The target is an acyltransferase from Staphylococcus haemolyticus.

Target sequence: MGNNASIANHSTLISSDHTWEDKHKPIKYNKVVPKKIVIEDDVWIAAGVRILGGVKVSKRCVIGAGAVVNKDTEPNSLYVGVPIKKVKEIN

Starting minibinder sequence: SNMAFKISILIAILETILEIIEEGGDEEDIIQLSEIAEMITDSIQKDIKRKKLKKLAKEAKKMAKKLVKGDGVDTKEIESLLEGFQEVKNN

Backbone model:
């Protein structure tokens, strides 16, 4: 079977498809729009990470525990923080 | 392949922790990096055939546990681990 030899991830979850409805104004919004999350090969995602909808986590990235991934990542990179910031290139 | 990548991740983590300690950066980043280091060293120890790499991974995990607890770590310990992992990587 396939063998891109991905490192197992502790992927956690989340789309940001919740729309907080403004309770001070009636709004005709009754739909939540799902946003795809893309995780490329050889990504390592630590525990407690939240990945927002529409984000691409590029190949060979490592995402620190508890981080919030609010934007696309560069490949071959180590990210930490809430929200994420790049802290090192992985060579 | 997969082992070489795990070693590269640990080297990047250790270098980053050392930089943060020496330059006075954010200690929360150290905690996030140390939690990743625990997870990576656990993975290395499960797959290990090499006695020297197994010993290095155990020592790195012990160091990472101290940092997650908020305990101090001598930067000479980090430098020693880096030297060991770089030597194994170049082997």
């Amino acid at each position: 079977m396939g063998n891109n030899a991905s490192i197992a991830n502790h992927s956690t979850l989340i789309s940001s498809d919740h729309t907080w409805e403004d309770k001070h104004k009636p709004i005709k919004y009754n739909k939540v729009v799902p946003k795809k999350i893309v995780i490329e090969d050889d990504v390592w995602i630590a525990a407690g990470v939240r990945i927002l909808g529409g984000v691409k986590v590029s190949k060979r990235c490592v995402i620190g525990a508890g981080a919030v991934v609010n934007k696309d990542t560069e490949p071959n990179s180590l990210y930490v923080g809430v929200p994420i910031k790049k802290v090192k290139e992985i060579n | 392949s997969n082992m070489a990548f795990k070693i590269s991740i640990l080297i990047a983590i250790l270098e980053t922790i050392l930089e943060i300690i020496e330059e006075g950066g954010d200690e929360e980043d150290i905690i996030q990096l140390s939690e990743i280091a625990e997870m990576i060293t656990d993975s290395i120890q499960k797959d290990i055939k090499r006695k020297k790499l197994k010993k290095l991974a155990k020592e790195a995990k012990k160091m990472a546990k101290k940092l997650v607890k908020g305990d101090g770590v001598d930067t000479k310990e980090i430098e020693s681990l880096l030297e060991g992992f770089q030597e194994v990587k170049n082997n």

All structures and binding effects here are computed predictions that only experiments could confirm.

Problem: What does I36A, in the binder's second helix, do to the starting design?

Solution: Predicted binding is essentially unchanged, so the starting design remains the current lead. Ile36 rests on the target's Val62 and Gly64, whereas alanine only grazes the surface. New contacts may compensate: binder Gln32 hydrogen-bonds to target Ala65, and binder Ser43 meets target Trp44.

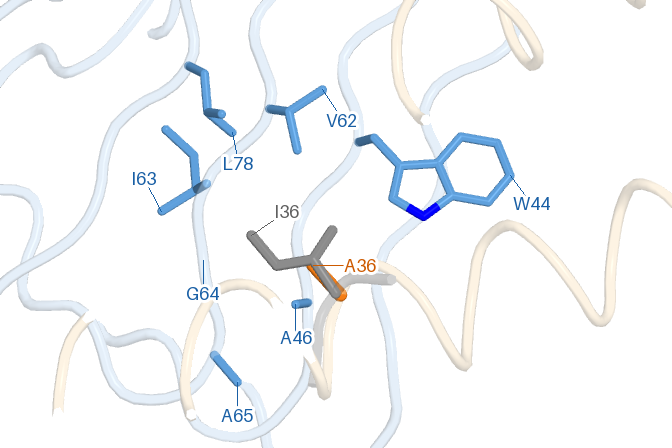
I36A near target Val62 and Gly64, with the old side chain gray, the new orange and target residues blue. The close-ups each come from a single predicted structure, whose polar contacts are dashed; some don't hold up in repeat predictions, and the text doesn't count them.

Problem: How does the binder fare with A12D + L33E?

Solution: Predicted binding is far weaker, with no reliable pose. Leu33 in helix 2 normally covers target Leu78 and Val80, while Ala12 in helix 1 brushes the same Leu78. Burying carboxylates there is probably costly, though either mutation could be responsible.

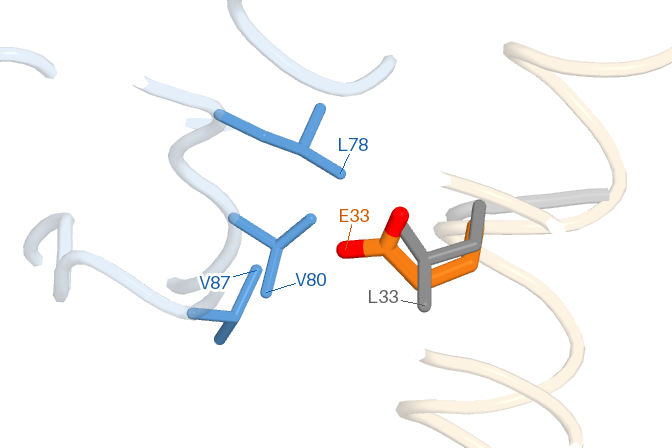
L33E, overlaid on the earlier pose, near target Leu78, Val80 and Val87.

Problem: What about two aromatics in helix 1, A12Y + E15W?

Solution: The pair is computed to be very unfavorable, and the binder cannot be placed confidently. Tryptophan cannot reproduce Glu15's salt bridge to target Lys88, and tyrosine may overfill Ala12's space.

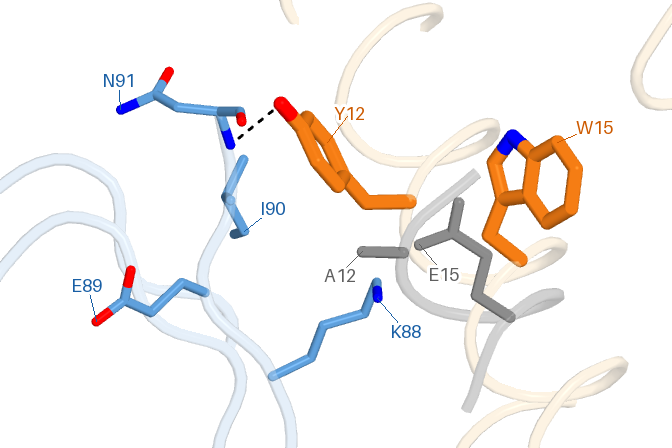
A12Y + E15W near target Lys88, Glu89 and Ile90.

Problem: How does I40Y in helix 2 affect binding?

Solution: It is predicted to be very harmful, leaving the pose uncertain. Ile40 lies against target Trp44, a spot that apparently suits a compact aliphatic group better than a long ring with a polar tip.

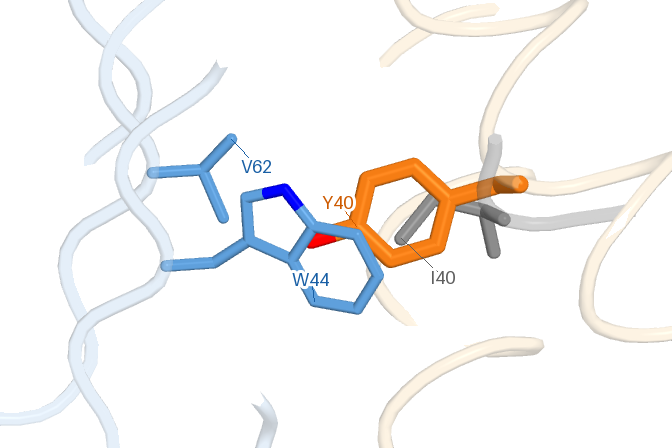
I40Y near target Trp44 and Val62.

Problem: What follows from the charge reversal E83K in helix 4?

Solution: Predicted binding is stronger, and this becomes the current lead. Neither side chain makes a lasting target contact. Binder Ile36 shifts from target Gly64 to Ala46, but that does not clearly explain the gain.

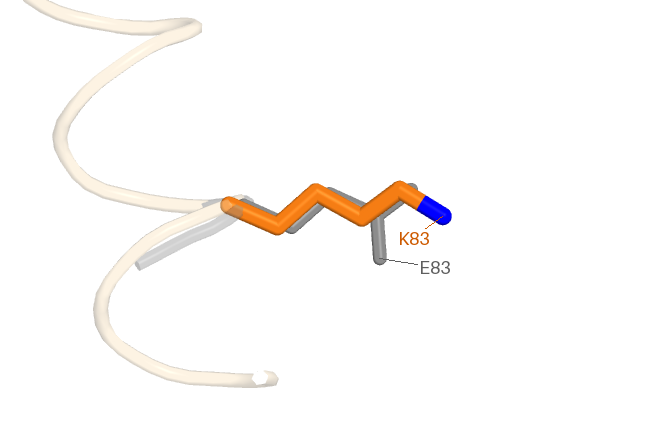
E83K, with no target residue close enough to draw.

Problem: How does F5Q + E15V, in helix 1, compare with the current lead?

Solution: It is expected to be a much weaker binder, with no dependable pose. Phe5 spans target Asp42, Arg60 and Ile90 with a flat face that glutamine lacks, and valine cannot pair with target Lys88 as Glu15 does. Either loss could matter.

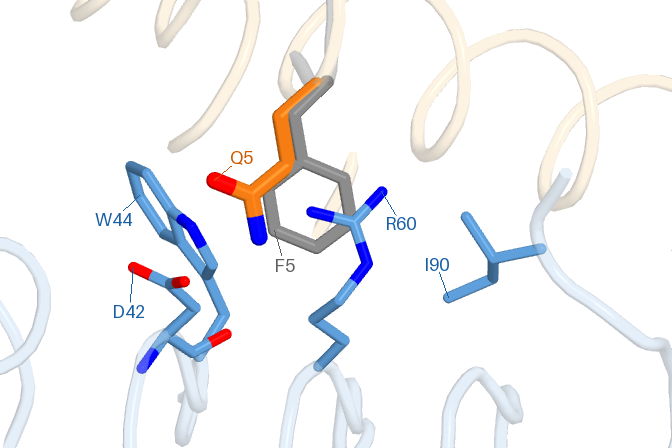
F5Q, overlaid on the earlier pose, near target Asp42, Arg60 and Ile90.

Problem: What is the effect of D29E + K62A?

Solution: Predicted binding is weaker. In helix 2, Glu29 keeps aspartate's contact with target Val80 and its salt bridge to Lys85, while binder position 62 in helix 3 stays off the interface. Binder Gln32 loses target Gly64, perhaps because the longer acid nudges the helix.

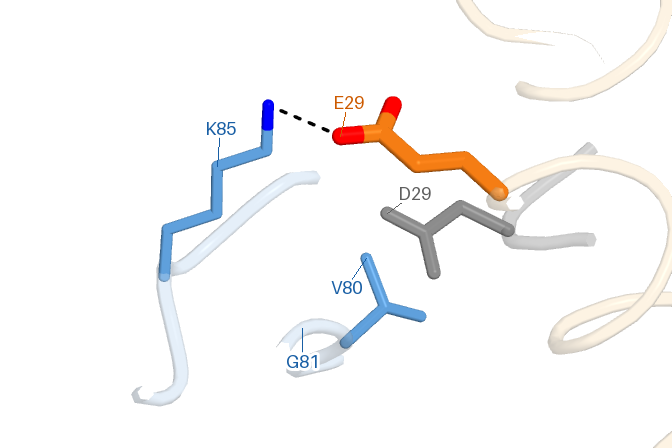
D29E near target Val80, Gly81 and Lys85.

Problem: What happens with F5V + Q32R?

Solution: This trial is computed to be highly unfavorable and yields no trustworthy pose. Valine offers less surface than Phe5 to target Arg60 and Ile90. Gln32 hydrogen-bonds to the backbone of target Ala65 and Gly81, where arginine may be too bulky.

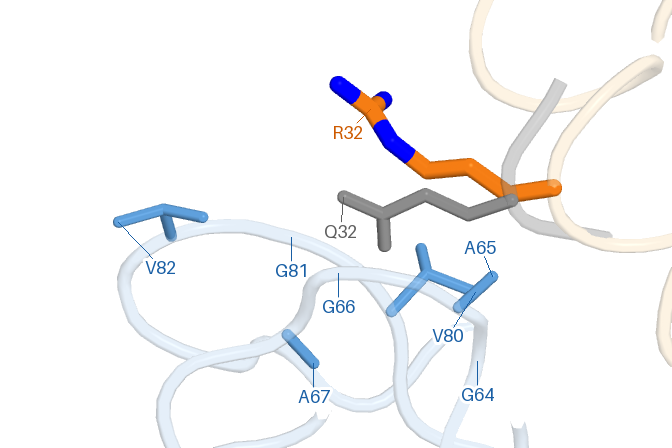
Q32R near target Ala65, Val80 and Gly81.

Problem: Where does I20M + D29E leave the design?

Solution: Predicted binding is much weaker, and the binder's placement becomes uncertain. Ile20 in helix 1 has no consistent target contact, and Glu29 keeps its salt bridge when paired with K62A, so the contacts do not explain so large a drop.

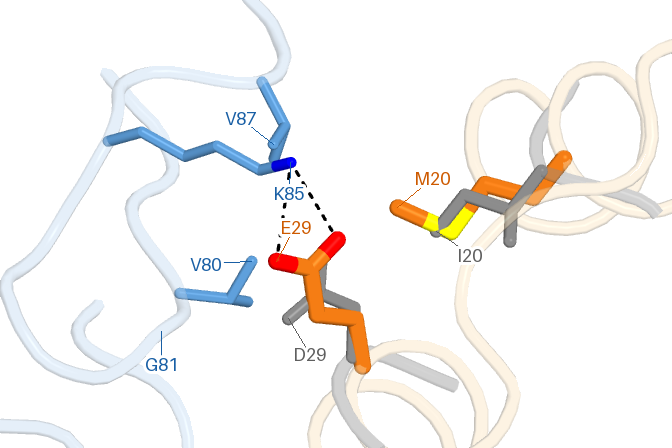
I20M + D29E near target Val80, Lys85 and Val87.

Problem: What does L33Y do on its own?

Solution: The mutation is predicted to be very harmful, and no convincing pose emerges. Leucine fits against target Leu78 and Val80. Together with the trial containing L33E, this suggests that the nonpolar patch tolerates extra bulk or polarity poorly.

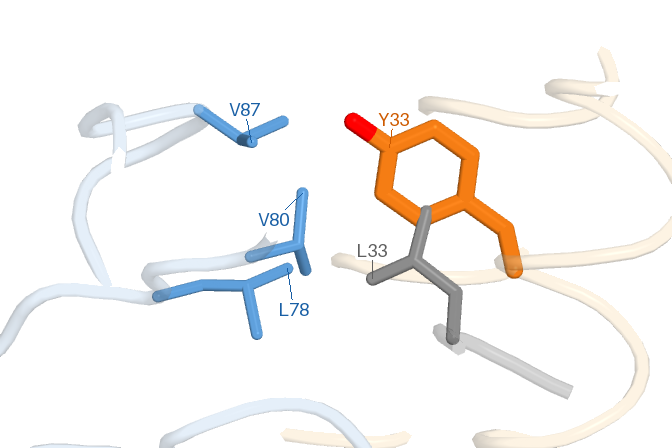
L33Y near target Leu78, Val80 and Val87.

Problem: How does M39Q + K89Y, in helices 2 and 4, turn out?

Solution: A weaker binder is expected. Gln39 trades methionine's contact with target Ala46 for a hydrogen bond to His10, while binder residue 89 only skims target Asn91 either way. Helix 1 loses contacts with target Leu78, Ile90 and Asn91, which may outweigh the new bond.

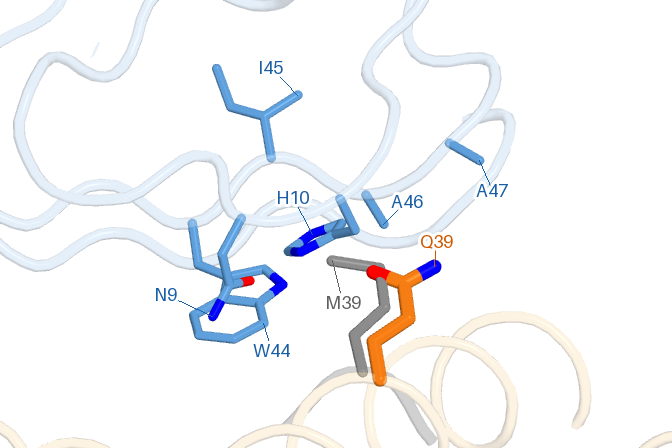
M39Q near target His10, Trp44 and Ala46.

Problem: What comes of Q32S + M39I, both in helix 2?

Solution: The combination is computed to be favorable and becomes the current lead. Ser32 gives up glutamine's packing and its bond to target Gly81, but hydrogen-bonds to the target backbone at Ala65. Ile39 keeps target Ala46 and adds Trp44. A short polar group beside backbone and a hydrophobic one beside tryptophan could each contribute.

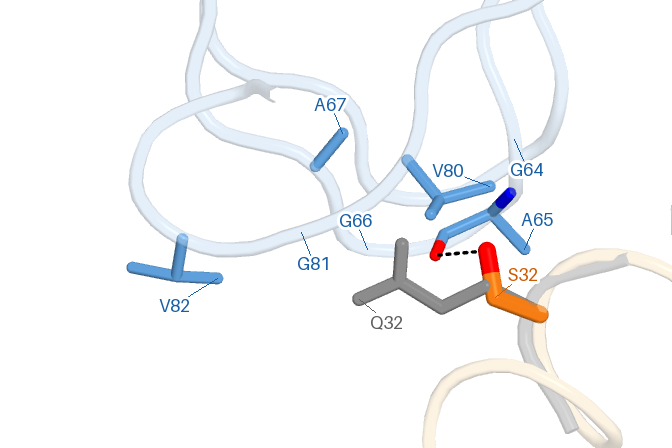
Q32S near target Gly64, Ala65 and Gly81.

Problem: How does the current lead respond to D29E + S32Q?

Solution: Its predicted binding becomes far weaker. Glu29 preserves the salt bridge to target Lys85. Gln32 returns to target Val80 and Gly81 but loses serine's bonds to Ala65, and binder Ile13 leaves target Leu78. The longer side chains may alter how the helices sit.

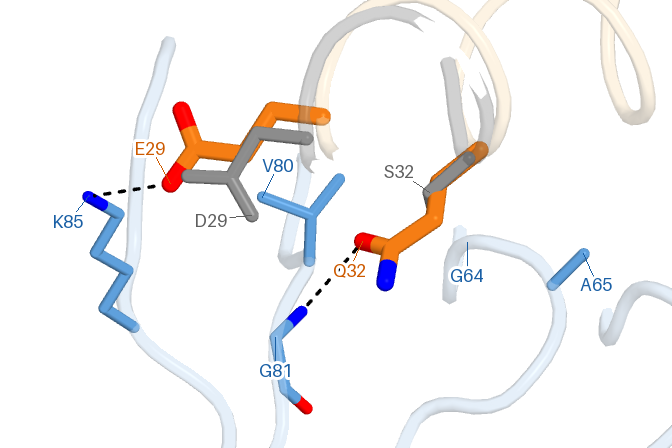
D29E + S32Q near target Ala65, Val80 and Lys85.

Problem: And what of S32Q + K55R?

Solution: This is expected to be a far weaker binder. Position 55 in helix 3 has no stable target contact either way. Gln32 bonds to the backbone of both target Ala65 and Gly81 and touches more surface than serine, so the contacts leave the decline unexplained.

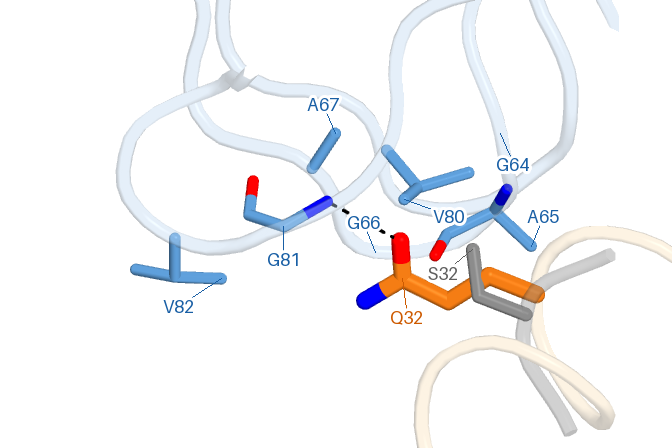
S32Q near target Ala65, Val80 and Gly81.

Problem: What does I39M + K52R change?

Solution: The pair is predicted to be harmful. Met39 keeps target Trp44 but exchanges Ala46 for Ser6 and Ala8, while binder position 52 in helix 3 remains off the interface. The trial cannot assign the cost to either mutation.

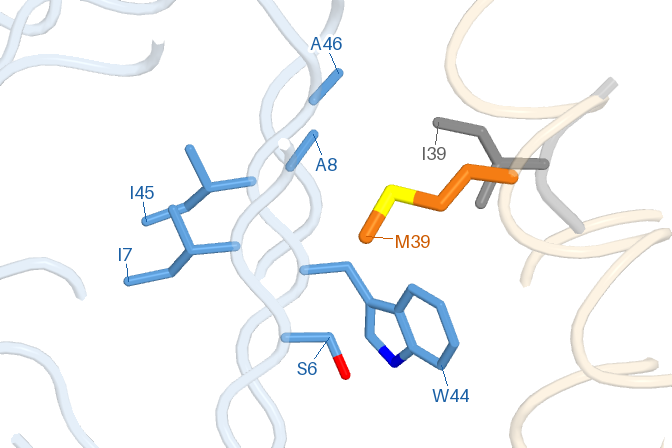
I39M near target Ser6, Ala8, Trp44 and Ala46.

Problem: What is the result of D47E, in a binder loop?

Solution: Predicted binding is much weaker. Neither acid steadily touches the target, yet binder Lys89 loses its hydrogen bond to the backbone of target Asn91. An indirect effect through loop shape is possible.

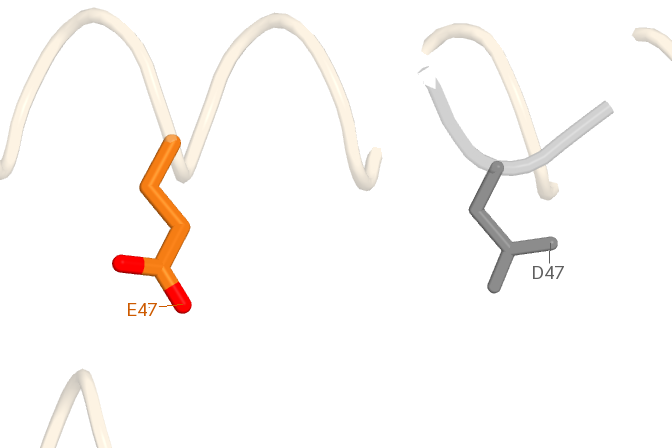
D47E, with the old binder overlaid on the new pose and no target residue close enough to draw.

Problem: How does I39M + E79K perform?

Solution: It is predicted to be helpful and becomes the current lead. Met39 leaves target Ala46 and lies across Ala8, His10 and Trp44. Binder position 79 in helix 4 makes no persistent target contact before or after. Since I39M also appears in an unfavorable pair, the charge reversal may matter, but it is never tested alone.

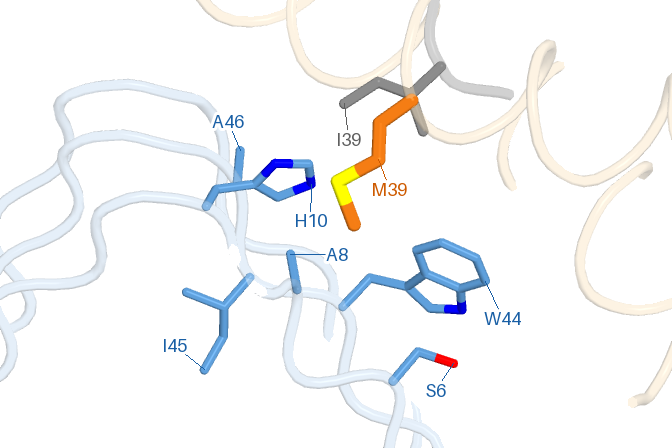
I39M near target Ala8, His10 and Trp44.

Problem: What does T16A + S32Q do?

Solution: It is computed to be strongly unfavorable. In helix 1, alanine loses Thr16's packing against target Val87, while Gln32 swaps the bond to target Ala65 for one to Gly81. Binder Ile36 also leaves target Ala46, and new helix 1 contacts with target Lys88 and Ile90 apparently cannot compensate.

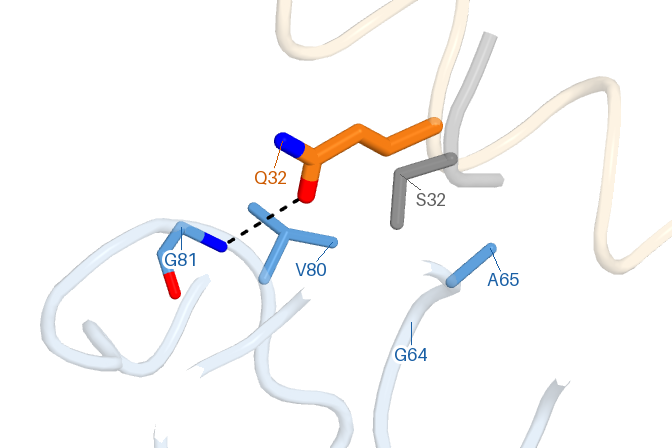
S32Q near target Gly64, Ala65, Val80 and Gly81.

Problem: How does T16A + D47E compare with the current lead?

Solution: Predicted binding is far weaker. Ala16 only brushes target Val87, and binder Lys89 loses its bond to target Asn91, although binder Glu15 gains contact with target Lys88. D47E alone is already very unfavorable, so alanine's share is unclear.

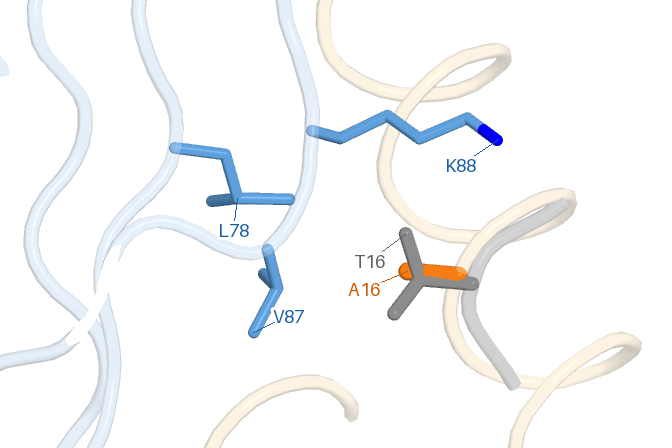
T16A near target Leu78, Val87 and Lys88.

The best design overall carries Q32S + E79K + E83K, with Met39 restored. It has a confidently modelled interface and is expected to be a far stronger binder than the start.

Final sequence: SNMAFKISILIAILETILEIIEEGGDEEDIISLSEIAEMITDSIQKDIKRKKLKKLAKEAKKMAKKLVKGDGVDTKEIKSLLKGFQEVKNN

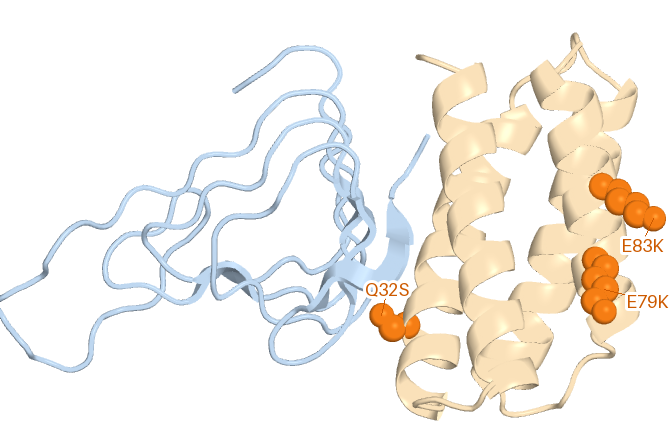
The final complex, with the target pale blue, the binder pale orange and side chains that differ from the start as orange spheres.

The predictions favor a largely hydrophobic face on helices 1 and 2. Binder Phe5 and Ile9 cover target Ile90, binder Ile13 and Leu33 meet target Leu78, and binder Thr16 rests on target Val87. Target Trp44 takes binder Ile40 and either methionine or isoleucine at 39, while binder position 36 tolerates alanine. Around this core, binder Glu19 and Asp29 pair with target Lys88 and Lys85, and the binder's small Ser32 bonds to the backbone of target Ala65. The favored design also has lysines at 79 and 83, without direct contacts to explain them.

The predictions argue against tyrosine at binder position 33 or 40 and glutamate at 47. Less certainly, because these mutations come only in pairs, they discourage longer side chains at 29 and 32, bulk or charge at 12, and replacing Phe5, Glu15 or Thr16.